Client: The target is a DUF5753 domain-containing protein from Actinomycetes, and the binder is a nanobody, with residues numbered sequentially along each chain.
Target sequence: MLSDRRTRHCDHCPRPVRIQSTLLVPRDWFRVDLTQERWRRQLKIFVDKESAKGSASSEVTRTIWTTLRNTAESGLAHGALEFFLKTEVCDSVTLPASLLISLRLIPPELTPQPAELAQRLTVRSGHDTDVGVLELPAGTVVQTRTETTMDFHVHMPGNVGYLHLSFSVPLSGTNSPLGDLCEAIAHSLRWV
Starting nanobody: QVQLVESGGGLVQAGDSLRLSCAASGRTRFVRISGWFRQALGKEREFVAVISLDGDATYYTDSVKGRFTISRDNAKNTVYLQMNSLKPEDTAVYYCARAFSGSFDYFIGGVGIAYWGQGTQVTVSS
Both the structures and the outcomes are computed, with a model scoring predicted interfaces, and nothing here is measured. The first candidate swaps tyrosine 115 to phenylalanine, in the third binding loop, CDR3. What does that do?

Consultant: The swap is predicted to be neutral, so the starting nanobody stays the working design. Tyr115 lies against target Val131, and its side chain hydrogen-bonds to that residue's backbone. Phe115 gives up the bond but keeps the ring on Val131 and also reaches target Gly132. Elsewhere, Arg27 loses a hydrogen bond to target His127, and Phe100 loses contact with target Val131 and Leu134. The retained aromatic surface may compensate for the missing hydroxyl.

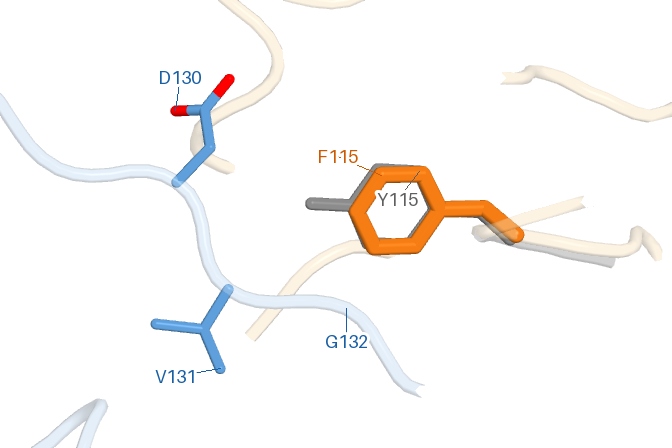
Tyrosine 115 to phenylalanine, old side chain in gray and new one in orange, near target Val131 and Gly132 in blue. Dashes in these pictures mark polar contacts in a single prediction; the text follows the consensus of the predictions, so the two can differ.

Client: The next candidate makes several CDR3 swaps together: glycine 102 to asparagine, valine 111 to threonine and isoleucine 113 to valine. How does it fare?

Consultant: Predicted binding is improved, and all of these swaps are carried into the working design. Gly102 has no steady contact with the target, whereas Asn102 hydrogen-bonds to target Asp180. Thr111 stays against target Leu136, as Val111 did, and adds Pro137. Val113 remains only lightly in touch with target Val133 and Leu134, much like the isoleucine. A polar side chain facing an acidic one is a plausible source of the gain, but the swaps came together and none can be credited alone.

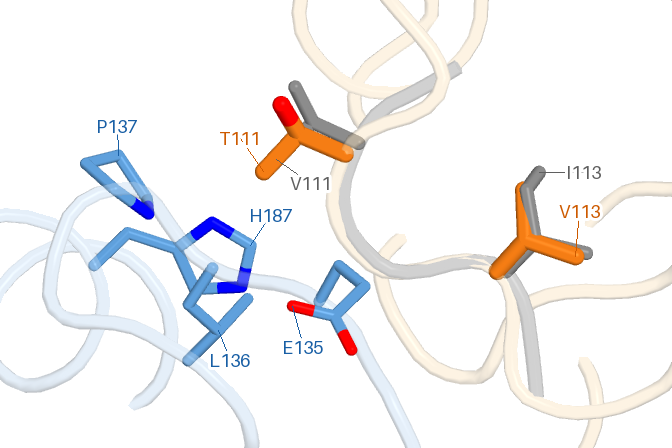
Valine 111 to threonine and isoleucine 113 to valine, near target Leu136 and Pro137.

Client: From that working design, consider arginine 29 to alanine in the first binding loop, CDR1, with glycine 112 to aspartate and tyrosine 115 to isoleucine in CDR3.

Consultant: This combination is disfavored by the calculation, and the working design stands. Before the swaps, Arg29 lies along target Asp128 and its backbone hydrogen-bonds to target Asp130. Gly112 makes a backbone-to-backbone hydrogen bond with target Glu135, and Tyr115 holds Val131. Ala29, Asp112 and Ile115 make no steady contact at all, and the nanobody settles in a different pose. Placing a negative aspartate near target Glu135 could add repulsion, though the separate effects can't be untangled.

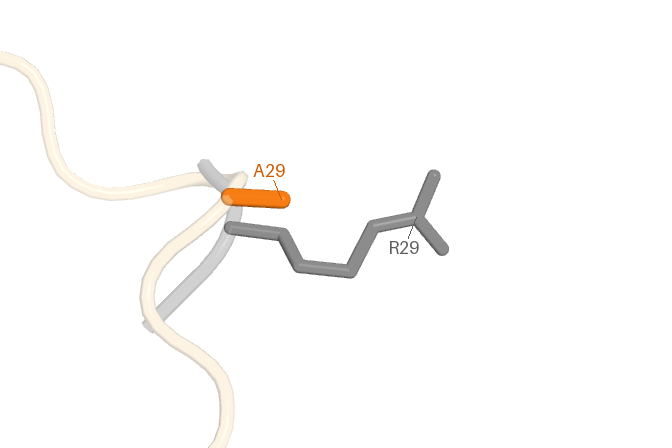
Arginine 29 to alanine, with the old binder laid onto the new pose and no target residue close enough to show.

Client: What if arginine 29 goes to lysine instead, with nothing else changed?

Consultant: Predicted binding is essentially unchanged, so the swap isn't adopted. Lys29 loses the side-chain contact with target Asp128, but the backbone hydrogen bond to target Asp130 survives. Phe100 also regains contact with target Leu134. Lysine keeps the positive charge beside this acidic stretch, which may be why the exchange costs so little.

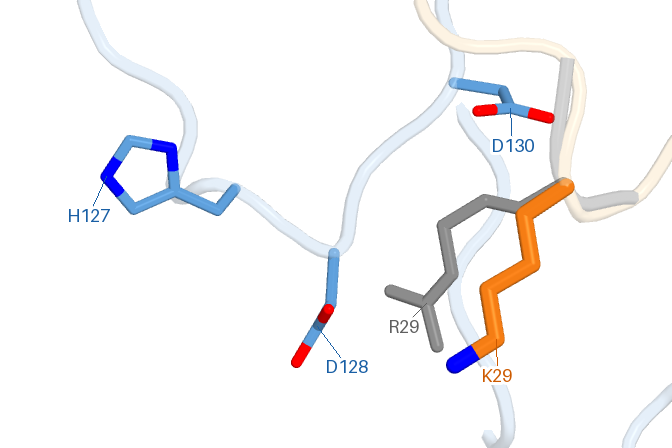
Arginine 29 to lysine, near target Asp128 and Asp130.

Client: The next candidate stays in CDR3: asparagine 102 to histidine, tyrosine 106 to threonine and alanine 114 to threonine.

Consultant: The predicted effect is strongly negative, and the working design is kept. In it, Asn102 hydrogen-bonds to target Asp180, Tyr106 rests on target His187, and Ala114 sits against target Leu134. With the swaps, the model can't place the nanobody reliably, so the new side chains have no contacts worth reading. Losing the aromatic ring at 106 may contribute, but the combination doesn't show which swap does the damage.

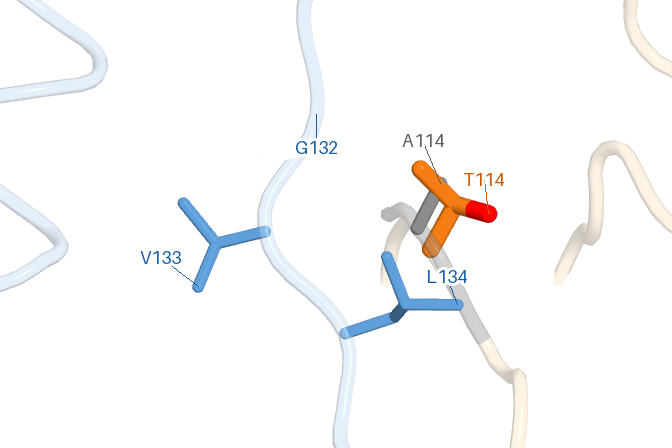
Alanine 114 to threonine, near target Leu134 and its neighbors Gly132 and Val133.

Client: Now arginine 29 to histidine and phenylalanine 30 to serine in CDR1, along with asparagine 102 to arginine in CDR3.

Consultant: It is computed to be very unfavorable, so none of it is carried forward, even though some new contacts look attractive. Arg102 forms a salt bridge with target Asp180 and a hydrogen bond to target Asn175. His29 keeps its backbone bond to target Asp130 but leaves Asp128. Phe30 spans target Asp130, Arg145, Thr146 and Glu147; Ser30 keeps the first two, with an added hydrogen bond to Asp130, and loses the others. Thr111 also leaves Leu136 and Pro137, and Phe100 loses its backbone bond to Arg145. The much smaller side chain at 30 is one likely cost, and the new salt bridge evidently doesn't make up for the losses.

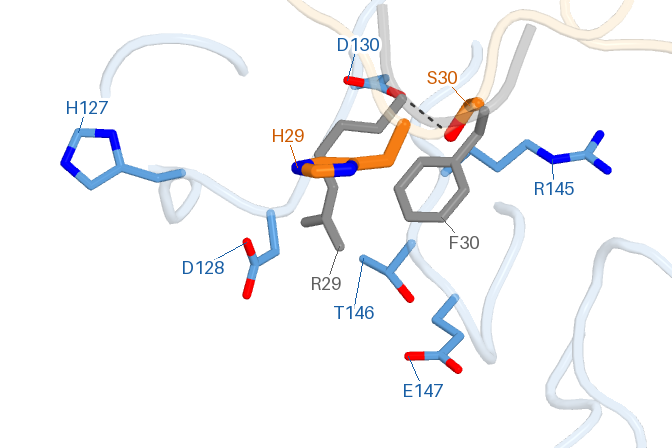
Arginine 29 to histidine and phenylalanine 30 to serine, near target Asp130, Arg145, Thr146 and Glu147.

Client: Consider phenylalanine 30 to glutamine, arginine 32 to asparagine and glycine 112 to valine, again from the working design.

Consultant: Predicted binding is sharply reduced, and the working design doesn't change. Phe30 gives up its broad nonpolar surface. Arg32, also in CDR1, touches target Asn175 and forms a salt bridge with target Asp180, while tolerating the like charge of Arg145 nearby. Gly112 supplies the backbone bond to Glu135. No trustworthy pose emerges for the variant. Asparagine has no charge to offer Asp180, which may be part of the problem, but the swaps are not separated.

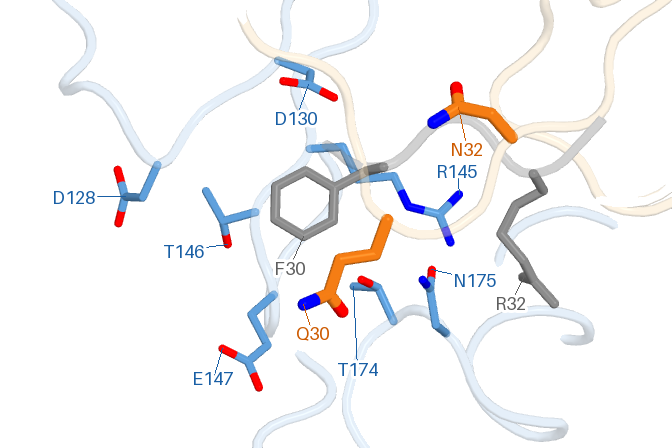
Phenylalanine 30 to glutamine and arginine 32 to asparagine, laid onto the earlier pose near target Arg145, Thr146 and Asn175.

Client: And valine 113 to glutamine by itself, in CDR3?

Consultant: That single swap is predicted to be highly deleterious, so valine stays. Val113 only grazes target Val133 and Leu134, yet Gln113 has no steady contact, and the whole nanobody shifts to another pose. A polar side chain probably suits this nonpolar patch poorly. The size of the drop is more than such light contacts would suggest.

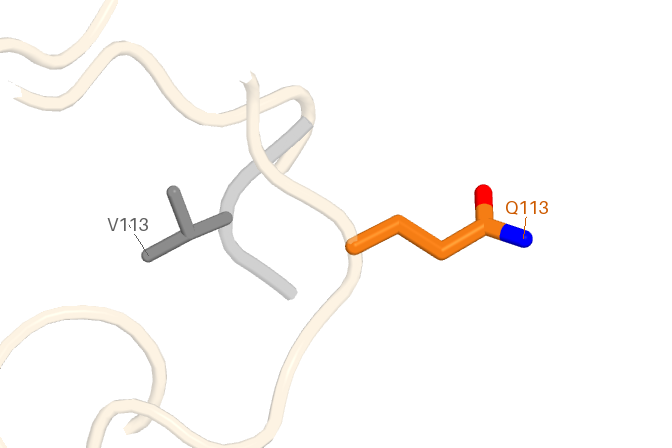
Valine 113 to glutamine, with the old binder laid onto the new pose and no target residue close enough to show.

Client: Another single swap: arginine 32 to leucine in CDR1.

Consultant: The calculation strongly disfavors it, and Arg32 remains in the working design. The arginine meets target Asn175 and pairs its charge with target Asp180. Leucine can't form that salt bridge, and the model finds no dependable placement for the variant. Because nothing else changes, the predicted loss belongs to this position. The missing positive charge is the simplest explanation.

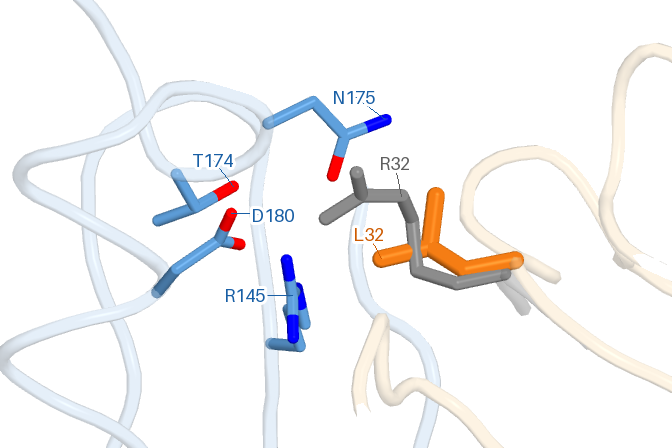
Arginine 32 to leucine, laid onto the earlier pose near target Arg145, Asn175 and Asp180.

Client: What about tyrosine 106 to serine, glycine 112 to glutamine and tyrosine 115 to threonine, all in CDR3?

Consultant: A large loss is predicted, and the swaps are dropped. They replace the Tyr106 ring on target His187, the Gly112 backbone bond to Glu135, and the Tyr115 contact and hydrogen bond at Val131. No reliable pose remains to show what the new residues do. Two aromatic rings disappear at once, which plausibly weakens the surface, but the individual shares are unknown.

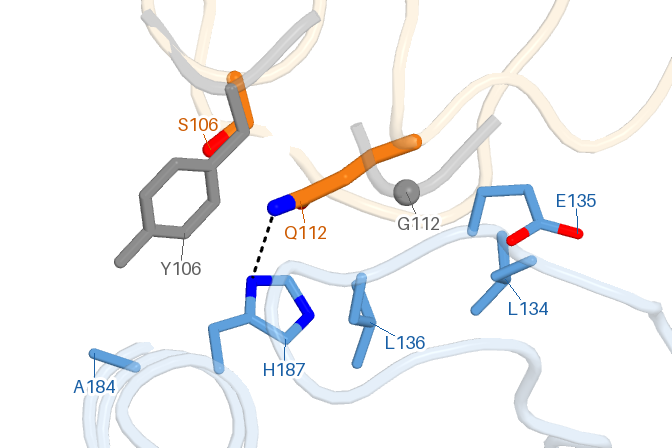
Tyrosine 106 to serine and glycine 112 to glutamine, near target Glu135 and His187.

Client: The next candidate swaps phenylalanine 30 to leucine, arginine 32 to tyrosine, and phenylalanine 100 to tryptophan in CDR3.

Consultant: It comes out as strongly unfavorable in the calculation, leaving the working design in place. Phe30 and Phe100 both lie against target Asp130 and Arg145; Phe100 also covers Gly132 and Gln143 and makes a backbone bond to Arg145. The variant has no confidently predicted arrangement. Tyr32 lacks the positive charge that faces Asp180, a likely contributor given the leucine result at the same position. Whether Leu30 or Trp100 would be tolerated alone is left open.

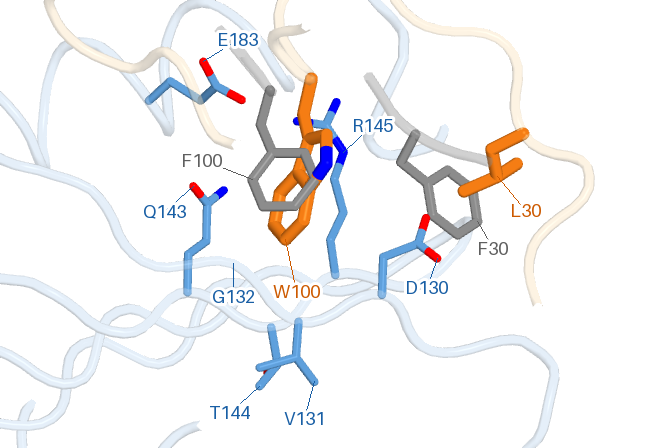
Phenylalanine 30 to leucine and phenylalanine 100 to tryptophan, near target Asp130, Gly132, Gln143 and Arg145.

Client: Then threonine 28 to isoleucine, alone, in CDR1?

Consultant: The predicted effect is neutral, and threonine is retained. Both side chains make only slight contact with target Asp130. Tyr115 loses its contact with Val131, with no clear penalty. So small a contact at 28 probably leaves little to gain or lose.

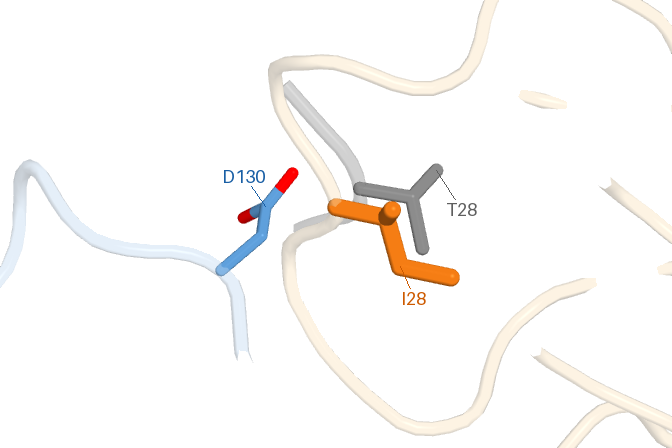
Threonine 28 to isoleucine, near target Asp130.

Client: How does alanine 114 to tryptophan do, as a single CDR3 swap?

Consultant: It is predicted to be severely deleterious, so the alanine stays. Ala114 fits against target Leu134, and with tryptophan there the model no longer produces a pose to rely on. The much larger side chain may simply not fit in the space alanine occupies.

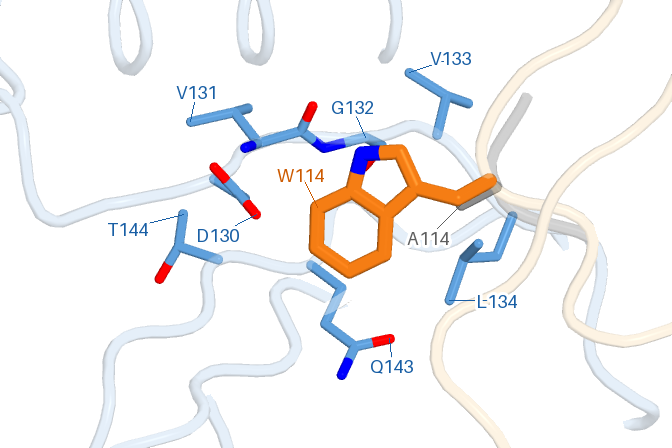
Alanine 114 to tryptophan, near target Leu134, Val133 and Gly132.

Client: Next is glycine 109 to arginine, also in CDR3 and also alone.

Consultant: The swap is favored by the calculation, and Arg109 joins the working design. Neither the glycine nor the arginine has a steady contact with the target, so the contacts don't explain the gain. The result is isolated to this position, but its cause remains open.

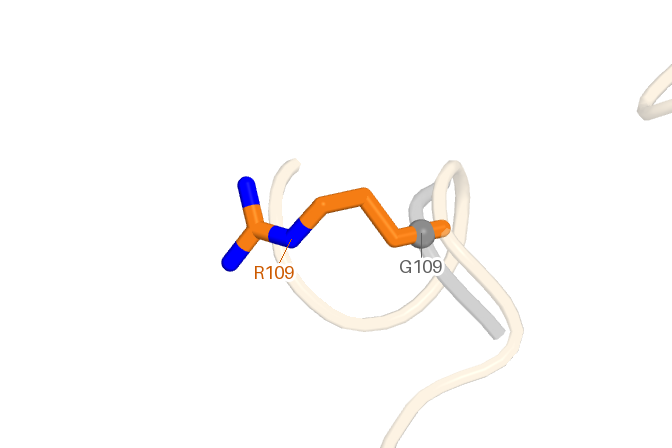
Glycine 109 to arginine, with no target residue close enough to show.

Client: From the updated working design, try arginine 29 to histidine, asparagine 102 to tyrosine and tyrosine 106 to serine.

Consultant: Predicted binding is greatly reduced, and these swaps are rejected. His29 actually gains: it touches target Asp128 and adds a hydrogen bond to Asp130 while keeping the backbone one. Tyr102 rests on target Asp180 but no longer hydrogen-bonds to it, and Ser106 keeps only a trace of contact with His187. The losses at 102 and 106 are the likelier culprits, serine being small and without a ring, though they aren't tested apart.

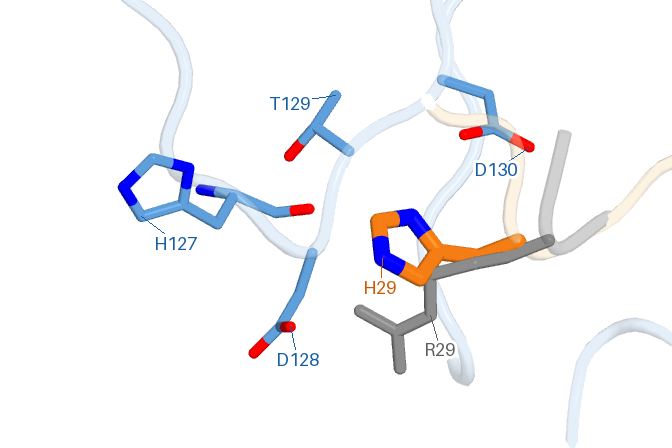
Arginine 29 to histidine, near target Asp128 and Asp130.

Client: Now phenylalanine 30 to tyrosine, arginine 32 to glutamate and valine 113 to alanine.

Consultant: The combination is computed to be heavily unfavorable, and the working design holds. Tyr30 keeps an aromatic ring and Ala113 stays nonpolar, but Glu32 reverses the charge facing target Asp180. Like charges repel, so that swap is a reasonable suspect. The predicted pose is too uncertain to confirm it.

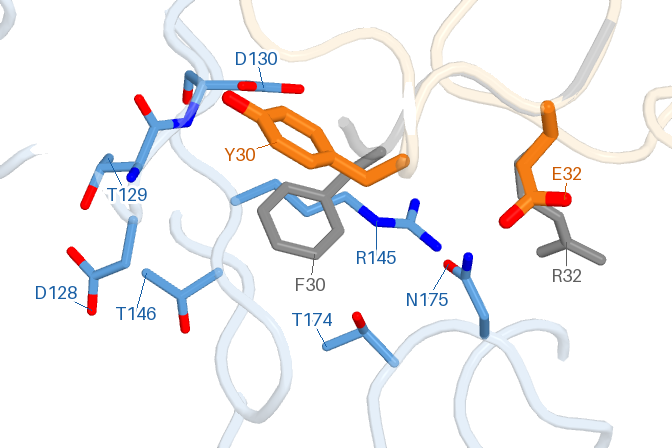
Phenylalanine 30 to tyrosine and arginine 32 to glutamate, laid onto the earlier pose near target Asp130, Arg145 and Asn175.

Client: The next candidate brings back arginine 29 to lysine, with isoleucine 33 to glutamine in CDR1 and glycine 112 to serine in CDR3.

Consultant: Predicted binding is improved, and all of these swaps enter the working design. Lys29 keeps the backbone bond to target Asp130, and Gln33, like Ile33, has no steady target contact. Ser112 gives up the backbone bond to Glu135 for light contact with target Leu134 and His187. Phe100 loses its backbone bond to Arg145, while Ser101 gains a hydrogen bond to target Glu183. That new polar contact may help, but the gain can't be assigned to one swap. Lysine 29 alone was neutral in an earlier background.

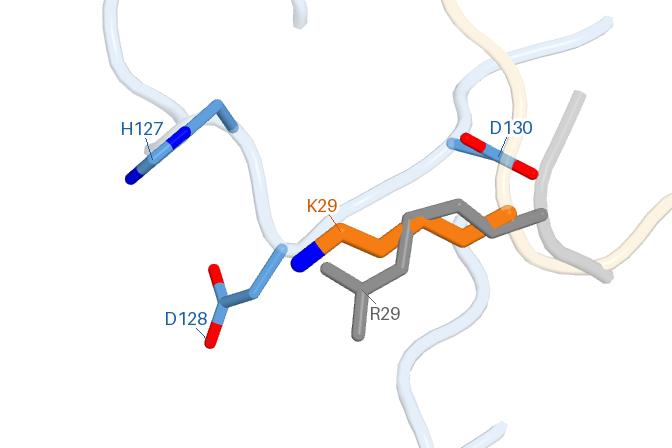
Arginine 29 to lysine, near target Asp128 and Asp130.

Client: Where does that leave the working design, and what does this target want from a binder?

Consultant: This is the overall best, predicted to be far better than the starting nanobody. It carries Lys29, Gln33, Asn102, Arg109, Thr111, Ser112 and Val113.
Final nanobody: QVQLVESGGGLVQAGDSLRLSCAASGRTKFVRQSGWFRQALGKEREFVAVISLDGDATYYTDSVKGRFTISRDNAKNTVYLQMNSLKPEDTAVYYCARAFSNSFDYFIRGTSVAYWGQGTQVTVSS

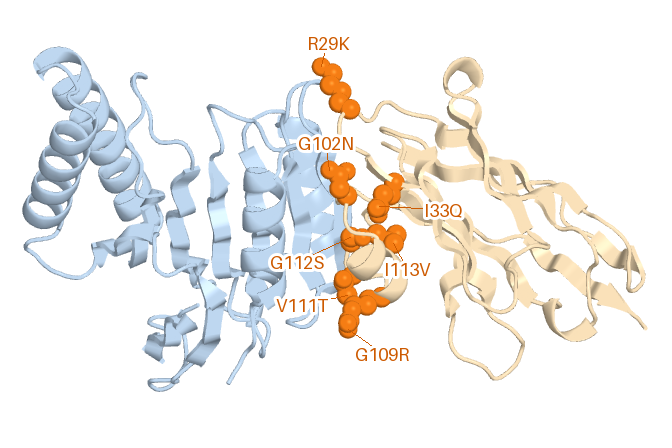
The whole final complex, target in pale blue and nanobody in pale orange, with the side chains that differ from the start as orange spheres.

The predictions favor a positive charge at 32, near target Asp180 and Asn175. Leucine alone is heavily penalized there, and every combination that removes the arginine fails too. The final pose keeps the Asn175 contact but no longer shows the salt bridge, so the exact role of the charge is uncertain. At 29, lysine serves as well as arginine.

Aromatic side chains at 30, 100 and 106 cover much of the surface. Replacements there do badly, but always in combinations, so their individual importance is likely, not proven. At 115, phenylalanine can stand in for tyrosine, while the nonaromatic choices appear only in losing combinations.

Near target Val133 and Leu134, the predictions favor small, nonpolar side chains: valine at 113, not glutamine, and alanine at 114, not tryptophan. At 112, serine is accepted within a winning combination, while aspartate, valine and glutamine occur only in losing ones. Asn102 arrives with a gain, but its bond to Asp180 is absent from the final pose. Arg109 helps for reasons the contacts don't show. Above all, the predictions warn against removing the charge at 32, crowding 114 or putting a polar glutamine at 113.